Designing an antibody Fv against a Dickeya peptidylprolyl isomerase

Target sequence: MANTAAALHILVDTEQQATDILAQLEKGADFQQLAKKHSTCPSKRNGGDLGEFRKGDMVPDFDKAVFSCELLKPFGPVKTQFGYHIIKVLYRN

Starting Fv: VH: EVQLVESGGGLVQPGGSLKLSCAASGFTFEYVFINWVRQAPGKGLEWVARIDSKIQGGDTYYADSVKDRFTISRDDSKNTAYLQMNNLKTEDTAVYYCARSFVLNPGALDYWGQGTLVTVSS VL: QTVVTQEPSLTVSPGGTVTLTCGSSTGAVTDKSFANWVQQKPGQAPRGLIGSTSSRFSGTPARFSGSLLGGKAALTLSGVQPEDEAEYYCLLKYGDLNVFGGGTKLTVL

This is the structural model for those sequences.
Amino acid sequence: MANTAAALHILVDTEQQATDILAQLEKGADFQQLAKKHSTCPSKRNGGDLGEFRKGDMVPDFDKAVFSCELLKPFGPVKTQFGYHIIKVLYRN
Amino acid sequence: EVQLVESGGGLVQPGGSLKLSCAASGFTFEYVFINWVRQAPGKGLEWVARIDSKIQGGDTYYADSVKDRFTISRDDSKNTAYLQMNNLKTEDTAVYYCARSFVLNPGALDYWGQGTLVTVSS
Amino acid sequence: QTVVTQEPSLTVSPGGTVTLTCGSSTGAVTDKSFANWVQQKPGQAPRGLIGSTSSRFSGTPARFSGSLLGGKAALTLSGVQPEDEAEYYCLLKYGDLNVFGGGTKLTVL
Repeated sequence: MANTAAALHILVDTEQQATDILAQLEKGADFQQLAKKHSTCPSKRNGGDLGEFRKGDMVPDFDKAVFSCELLKPFGPVKTQFGYHIIKVLYRN
Repeated sequence: EVQLVESGGGLVQPGGSLKLSCAASGFTFEYVFINWVRQAPGKGLEWVARIDSKIQGGDTYYADSVKDRFTISRDDSKNTAYLQMNNLKTEDTAVYYCARSFVLNPGALDYWGQGTLVTVSS
Repeated sequence: QTVVTQEPSLTVSPGGTVTLTCGSSTGAVTDKSFANWVQQKPGQAPRGLIGSTSSRFSGTPARFSGSLLGGKAALTLSGVQPEDEAEYYCLLKYGDLNVFGGGTKLTVL
């Protein structure tokens, strides 16, 4: 159905770190500020913004989450070989 | 369809300069990383350089063999990346490919161009 | 200084199974090495097969699988087809840089 998506993400080393960040997001913390503070991905410099990408462009478990989760709601933790991701899908087309 | 097309190869003398282009289509160019990889005749692949997307800071990286002689750049308005090659040496003779990757795994080169031949010879 | 080592050549019969390996001169290959595999058929441009150790790119046949094996990255082909005759390169991450192995020429006889 959808072929492209735009997303923010936060990548951390442990499940506990991801769980703690999700708890802060549930209380209204700013996603992009938490990405800048905690993420181990270079995208942290722009608040975790991955830009736009096509279905299949990312690793499979990340890709599945992006194309199935609820828009605009932080989702995770998603385990990949990079660590644990928290994802916020901004739109899908 | 995702496409990358290299151009600008040719014959050049040692010490000369050449600028390669990598024109992209079929994807949102400003969000991807562009890599240059070369292959000397009859030899294997050698990673040469990468330029990150501007959203990720636009940083550039070079293999030691080309550092300070080659410059990678991009013009997102033209969906094109470039490799400026200065002070060329005979060992730079190769087919030059461009390939794309993404911030999560910069070495995951999924799509490649067909290459452009650079010959450095007296 | 950094060398990525692959078998120079391997031969396999159609329908057979073969494993290509990719080792690092600096130590064991781990998930942090982000092993990527590239296929180049004779006279053609390369294409990506597998990224991040085991993740198949779109269009990569299921008979290709990636793993870590004995401190090396491994590419296993099960049920090899004649069209799999190609050169296979691995690419390992070293900080912000990447280094290709020497390539394995796979012959299907």

Numbering is sequential along each chain. Antibody residues are marked heavy or light, and unmarked residues belong to the target. All structures and binding effects here are computed, not measured.

The site on the isomerase consists of a stretch from Cys41 to Glu52, the charged residues Arg54 and Asp57, and a largely nonpolar patch around Met58 and Phe82. Initially, CDR-H1 and CDR-H2 lie along the stretch, CDR-H3 covers Asp57 and the patch, and the light chain meets Pro60, Gln81 and Phe82.

Step 1. With heavy Gly26Tyr and heavy Asn105Tyr, predicted affinity goes down from that of the start, which remains the running best. The glycine's backbone hydrogen-bonds to Arg54, and the asparagine grazes Phe82. The variant cannot be placed reliably, so crowding by the rings is only a guess.

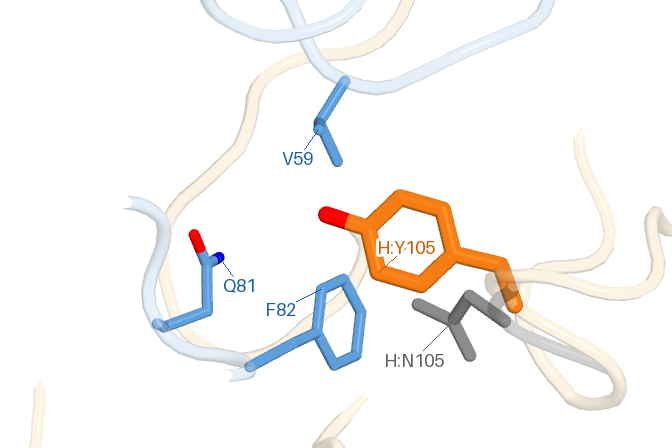
Heavy Asn105Tyr near Val59, Gln81 and Phe82, with the old side chain gray, the new one orange and target residues blue. In every panel, a dashed line is a polar contact in that particular model; the discussion ignores those that don't recur across predictions.

Step 2. The binder bearing heavy Asn105Asp, light Phe34Tyr and light Ser52Thr is predicted to stick less well than the running best. Originally, light Phe34 rests against Phe82 and light Ser52 hydrogen-bonds through its backbone to Gln81. No dependable pose emerges, but added charge or a hydroxyl may suit nonpolar Phe82 poorly.

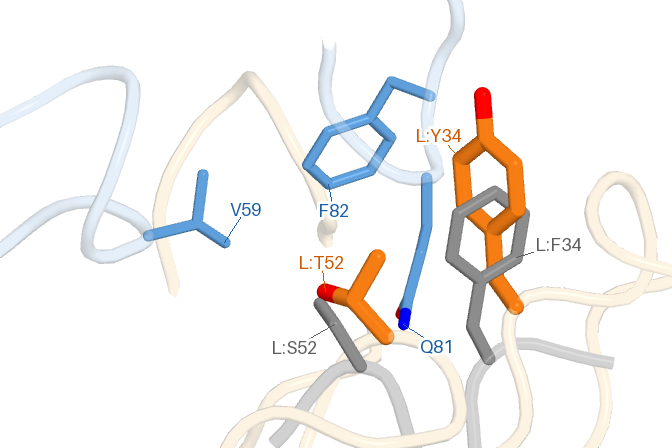
Light Ser52Thr and light Phe34Tyr beside Val59, Gln81 and Phe82.

Step 3. Following heavy Gln56Asp, heavy Gly58Tyr and heavy Asp110Gln, the target is expected to be bound far better, and all three are kept. Heavy Asp56 retains a hydrogen bond to the Ser43 backbone and adds contacts with Pro42 and Arg45, while heavy Tyr58 finds no steady partner. Heavy Gln110 removes a negative charge beside Asp57, plausibly relieving repulsion. Heavy Leu104 also gains Leu50 packing and a backbone hydrogen bond with Val59.

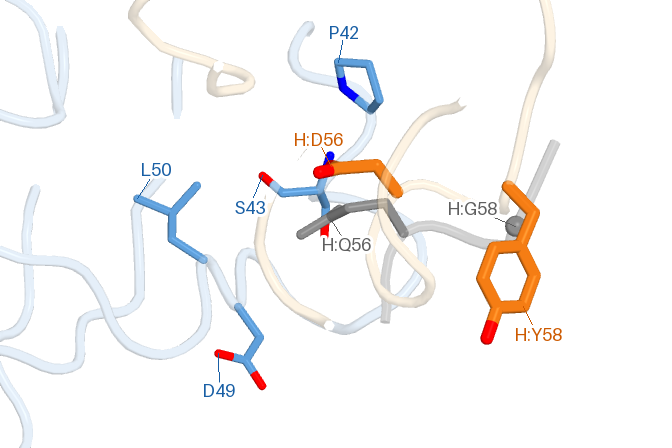
Heavy Gln56Asp and heavy Gly58Tyr with Pro42, Ser43, Asp49 and Leu50.

Step 4. When heavy Thr28Asp, light Ser33Asn and light Ser55Asn are modeled, the complex is greatly destabilized. Light Asn55 stays against Pro60 and adds hydrogen bonds to the Gly56 and Met58 backbones, while the other two positions hardly engage the target. Losses elsewhere, including the salt bridge from heavy Asp59 to Arg45, may outweigh these gains.

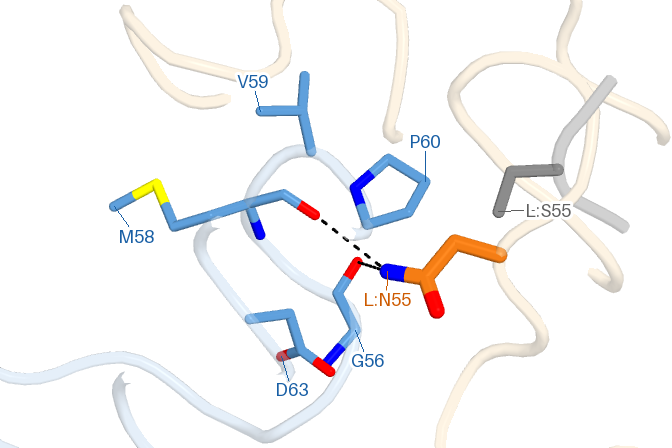
Light Ser55Asn with Gly56, Met58, Val59, Pro60 and Asp63.

Step 5. The variant with heavy Tyr31Thr, heavy Asp59Glu and heavy Leu104Gly loses much predicted strength and has no reliable pose. In the running best, the tyrosine covers Gly51 and Glu52, the aspartate pairs with Arg45, and the leucine nestles among His9, Leu50, Met58, Phe62, Phe82 and His85. Glycine would presumably leave that pocket empty.

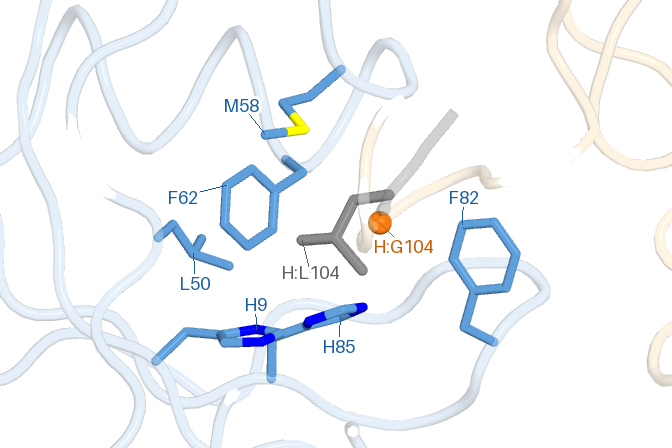
Heavy Leu104Gly among His9, Leu50, Met58, Phe62, Phe82 and His85.

Step 6. With heavy Tyr31Asn, heavy Arg100Tyr and heavy Val103Ile, predicted affinity falls. Heavy Asn31 trades packing against Glu52 for a hydrogen bond to its backbone, and heavy Ile103 settles against Pro42. Neutral heavy Tyr100, however, gives up the arginine's salt bridge to Asp57, a likely cost.

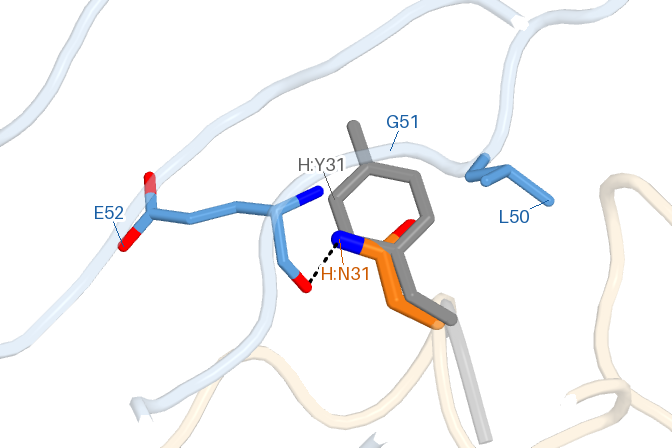
Heavy Tyr31Asn beside Leu50, Gly51 and Glu52.

Step 7. The binder bearing heavy Thr28Asp, heavy Phe102Tyr and light Ser33Asn is predicted to hold the target far less well. Heavy Tyr102 preserves the packing against Asp57 and Met58, reaches Phe53 and hydrogen-bonds to Asp57. These contacts do not explain the loss, and the other two mutations, shared with step 4, again make little or no contact.

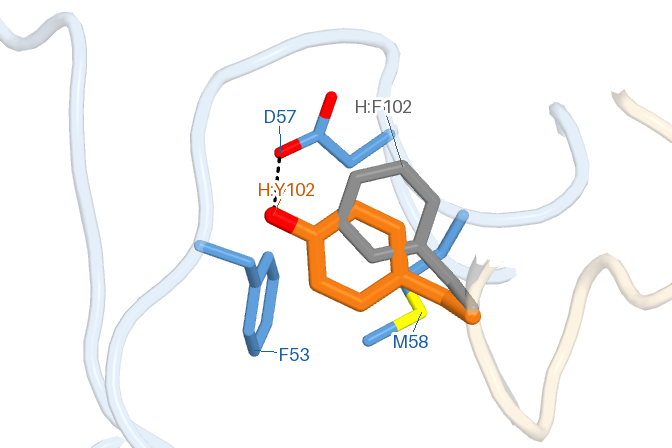
Heavy Phe102Tyr with Phe53, Asp57 and Met58.

Step 8. Following heavy Asp56Met, heavy Asn105Arg and light Asp31Glu, much weaker binding is expected. Beforehand, heavy Asp56 meets Pro42, light Asp31 meets Gln81, and heavy Asn105 hydrogen-bonds to the Asp57 backbone while lying against Met58 and Val59. Arginine may be too long for that niche, though the variant's placement is uncertain.

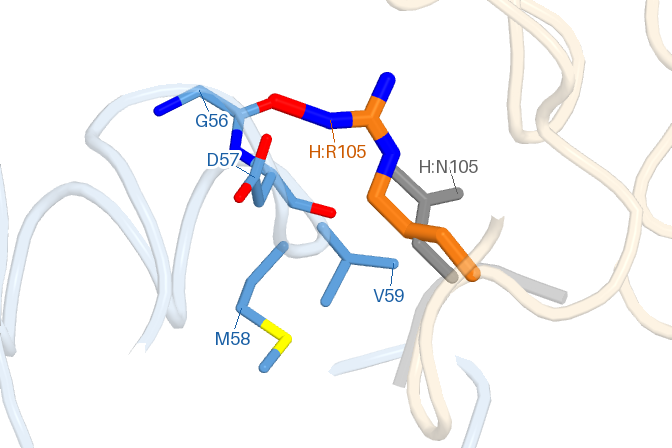
Heavy Asn105Arg near Gly56, Asp57, Met58 and Val59.

Step 9. When heavy Thr28Asp, heavy Ser53Thr and heavy Ile55Trp are modeled, the complex is stabilized, giving a new running best. Where the isoleucine touches Leu50, the tryptophan lies against Arg45 and Asn46, and its backbone hydrogen bond goes to Arg45 instead of Asn46. A broad ring plausibly suits these flat polar groups. Heavy Asp28 and heavy Thr53 add little direct contact, but heavy Tyr31 now engages Asp49 and Leu50.

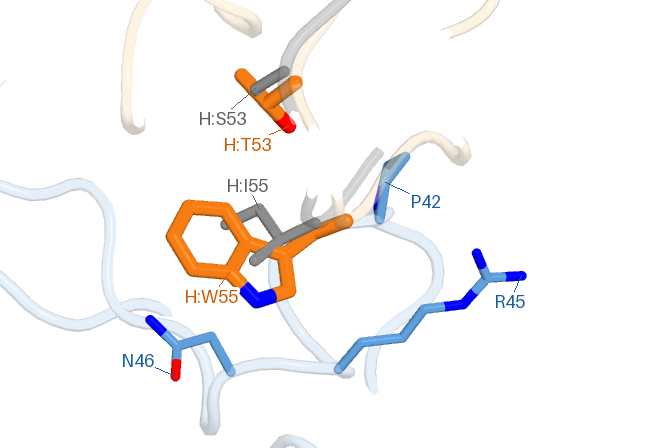
Heavy Ile55Trp and heavy Ser53Thr near Pro42, Arg45 and Asn46, with the old binder laid onto the new pose.

Step 10. The interaction made by the heavy Tyr31Gly and heavy Asp56Gly variant is computed to be far weaker. The tyrosine's hydrogen bonds to Asn46 and Asp49 and its packing from Asp49 to Gly51 give way to a faint touch on Glu52. Heavy Gly56 swaps Pro42 packing for a backbone hydrogen bond to Arg45. Lost surface and floppier loops may both contribute.

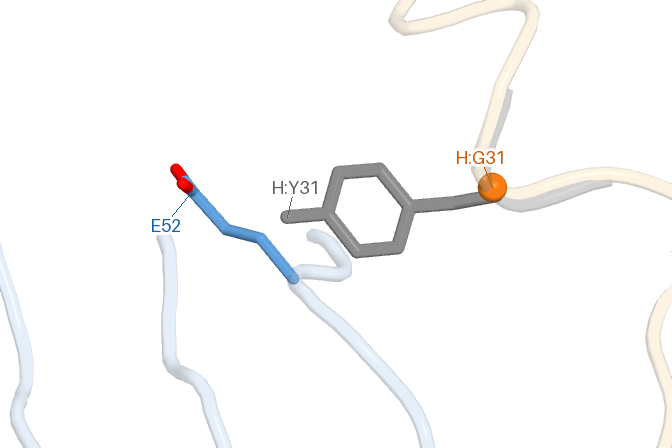
Heavy Tyr31Gly near Glu52, with the old binder laid onto the new pose.

Step 11. With heavy Tyr31Ala and light Phe57Thr, predicted affinity drops sharply and no trustworthy pose results. Alanine can supply neither the tyrosine's cover of Asp49 to Gly51 nor its hydroxyl, which fits step 10. Light Phe57 rests on Gly56, however, so its removal may matter too.

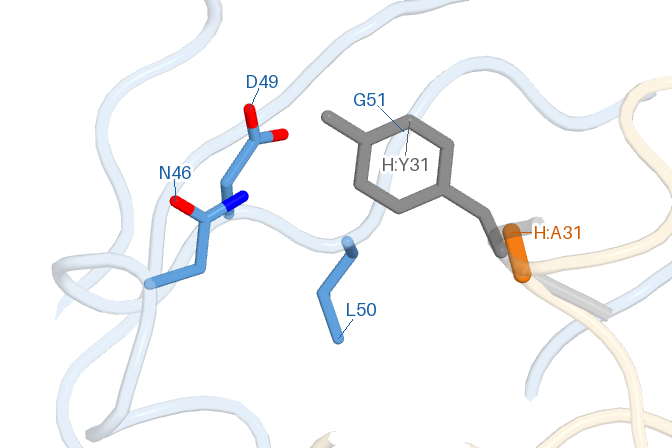
Heavy Tyr31Ala with Asn46, Asp49, Leu50 and Gly51.

Step 12. The binder bearing heavy Asp28Ala, heavy Leu104Phe and light Asp31Leu is predicted to stick far worse, and its position is unresolved. In the running best, heavy Asp28 only brushes Glu52, and the light Asp31 backbone bonds to Gln81. The pocket around heavy Leu104 may be too tight for a rigid ring.

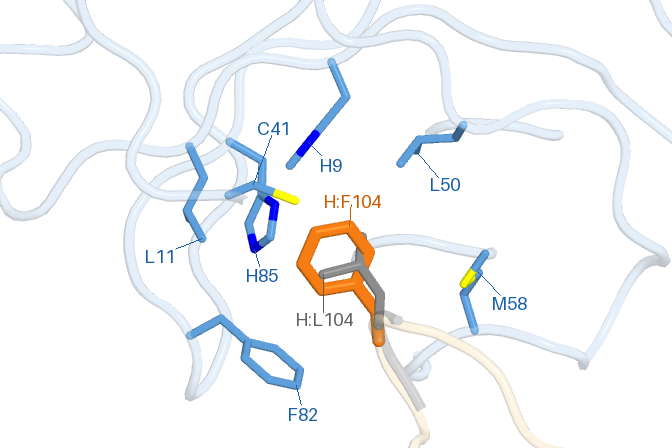
Heavy Leu104Phe among His9, Leu11, Cys41, Leu50, Met58, Phe82 and His85.

Step 13. Following heavy Asp56Ile, heavy Leu104Gln and light Arg56Met, the target is expected to be bound much more weakly. The original aspartate contacts Pro42, and the arginine skims Lys55 and Gly56. The new contacts are unknown, but burying a polar amide in the leucine's pocket is probably costly.

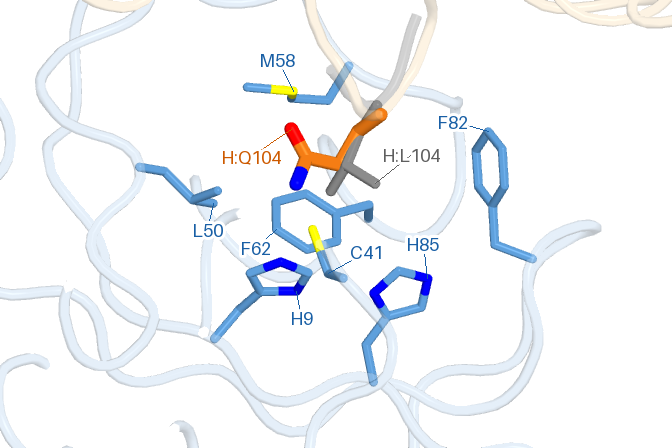
Heavy Leu104Gln among His9, Cys41, Leu50, Met58, Phe62, Phe82 and His85.

Step 14. When heavy Trp55Ala, heavy Asp56Gln and heavy Gln110Asp are modeled, the complex is strongly destabilized and lacks a convincing pose. The mutations remove the ring from Arg45 and Asn46, alter a partner of Pro42 and return a negative charge to the vicinity of Asp57. Any of these could hurt.

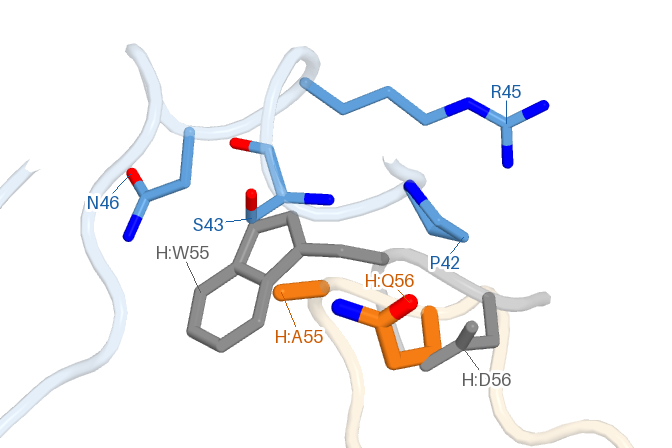
Heavy Trp55Ala and heavy Asp56Gln near Pro42, Ser43, Arg45 and Asn46, with the variant laid onto the earlier design's pose.

Step 15. The variant with heavy Trp55Ile, heavy Val103Glu and light Ser33His loses predicted strength against the running best. Heavy Ile55 still reaches Arg45 and Asn46, heavy Glu103 contacts Pro42 instead of Cys41, and light His33 has no lasting partner. Packing against Phe53, Arg54 and Gly56 disappears elsewhere, but no single cause stands out.

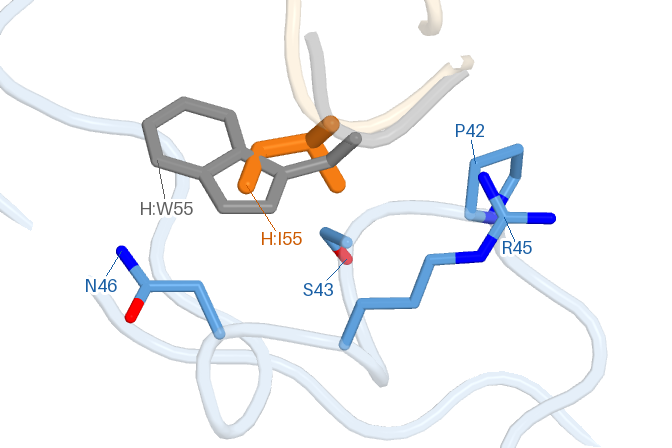
Heavy Trp55Ile with Pro42, Ser43, Arg45 and Asn46.

Step 16. With heavy Val103Glu and heavy Leu109Phe, predicted affinity goes up, and both are carried forward. The glutamate again exchanges Cys41 for Pro42, while heavy position 109 has no steady target contact before or after. The heavy Gly26 backbone regains its bond to Arg54. The phenylalanine may adjust the loops from within, but neither mutation is tested alone.

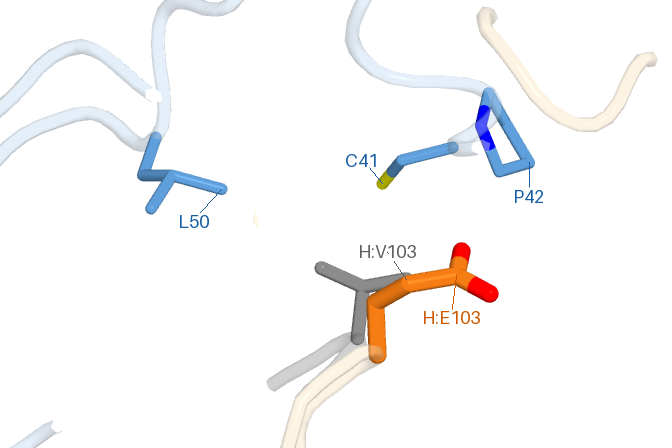
Heavy Val103Glu beside Cys41, Pro42 and Leu50.

Step 17. The binder bearing heavy Asp28Ser, heavy Asn105Ser and light Ser55Gly is predicted to hold on less well. Heavy Ser28 lacks the aspartate's hydrogen bond to the Glu52 backbone. Heavy Ser105 still bonds to the Asp57 backbone but gives up packing against Asp57 and Val59, and light position 55 stays peripheral. The shorter side chains seem to lack reach.

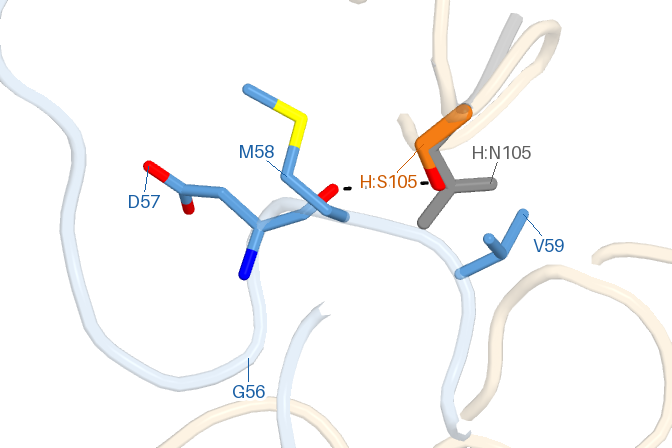
Heavy Asn105Ser near Gly56, Asp57, Met58 and Val59.

Step 18. Following heavy Asp56Gln and heavy Gln110Ser, weaker binding is expected. Heavy Gln56 keeps the Pro42 contact, and heavy Ser110 turns a faint touch on Asp57 into a hydrogen bond. However, heavy Val2 and heavy Gly26 let go of Arg54, and removing a negative charge near Arg45 may also cost something.

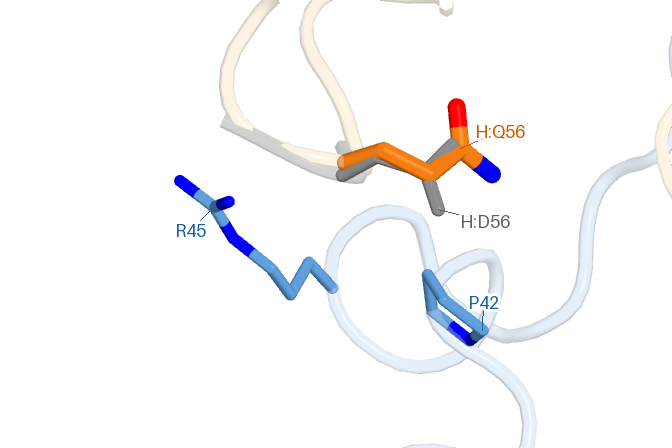
Heavy Asp56Gln with Pro42 and Arg45.

The best design overall comes from step 16. It combines the mutations of steps 3, 9 and 16, all in the heavy chain, and is predicted to bind far better than the start, with a confidently modeled interface.

Final Fv: VH: EVQLVESGGGLVQPGGSLKLSCAASGFDFEYVFINWVRQAPGKGLEWVARIDTKWDGYDTYYADSVKDRFTISRDDSKNTAYLQMNNLKTEDTAVYYCARSFELNPGAFQYWGQGTLVTVSS VL: QTVVTQEPSLTVSPGGTVTLTCGSSTGAVTDKSFANWVQQKPGQAPRGLIGSTSSRFSGTPARFSGSLLGGKAALTLSGVQPEDEAEYYCLLKYGDLNVFGGGTKLTVL

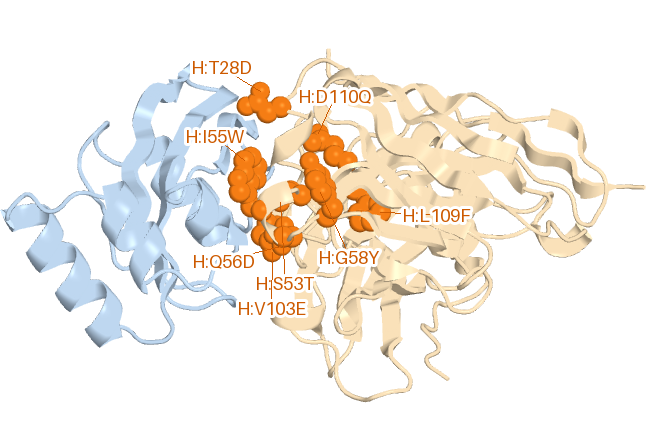
The whole final complex, with the target pale blue, the binder pale orange and side chains that differ from the start as orange spheres.

What does this target want from a binder? Mutations come in groups here, so each preference is an inference. At the center, the predictions favor a medium-sized aliphatic side chain, heavy Leu104, in the pocket lined by His9, Leu50, Phe62, Phe82 and His85. Beside it, they favor positive heavy Arg100 paired with Asp57, and aromatic heavy Phe102 and the compact amide of heavy Asn105 against Asp57 and Met58. Light Phe34 covers Val59, Gln81 and Phe82, while light Asp31 and light Ser52 hydrogen-bond to Gln81.

Around this core, the predictions favor large rings, with heavy Tyr31 over Asp49 to Gly51 and heavy Trp55 against Arg45 and Asn46. They also favor acidic heavy Asp56 near Pro42 and Arg45, neutral heavy Gln110 near Asp57, and heavy Glu103 together with heavy Phe109. They argue against emptying or crowding the pocket, making its occupant polar, shrinking heavy Tyr31, or placing an acid beside Asp57. An added hydrogen bond is no assurance of better predicted binding when contacts elsewhere are lost.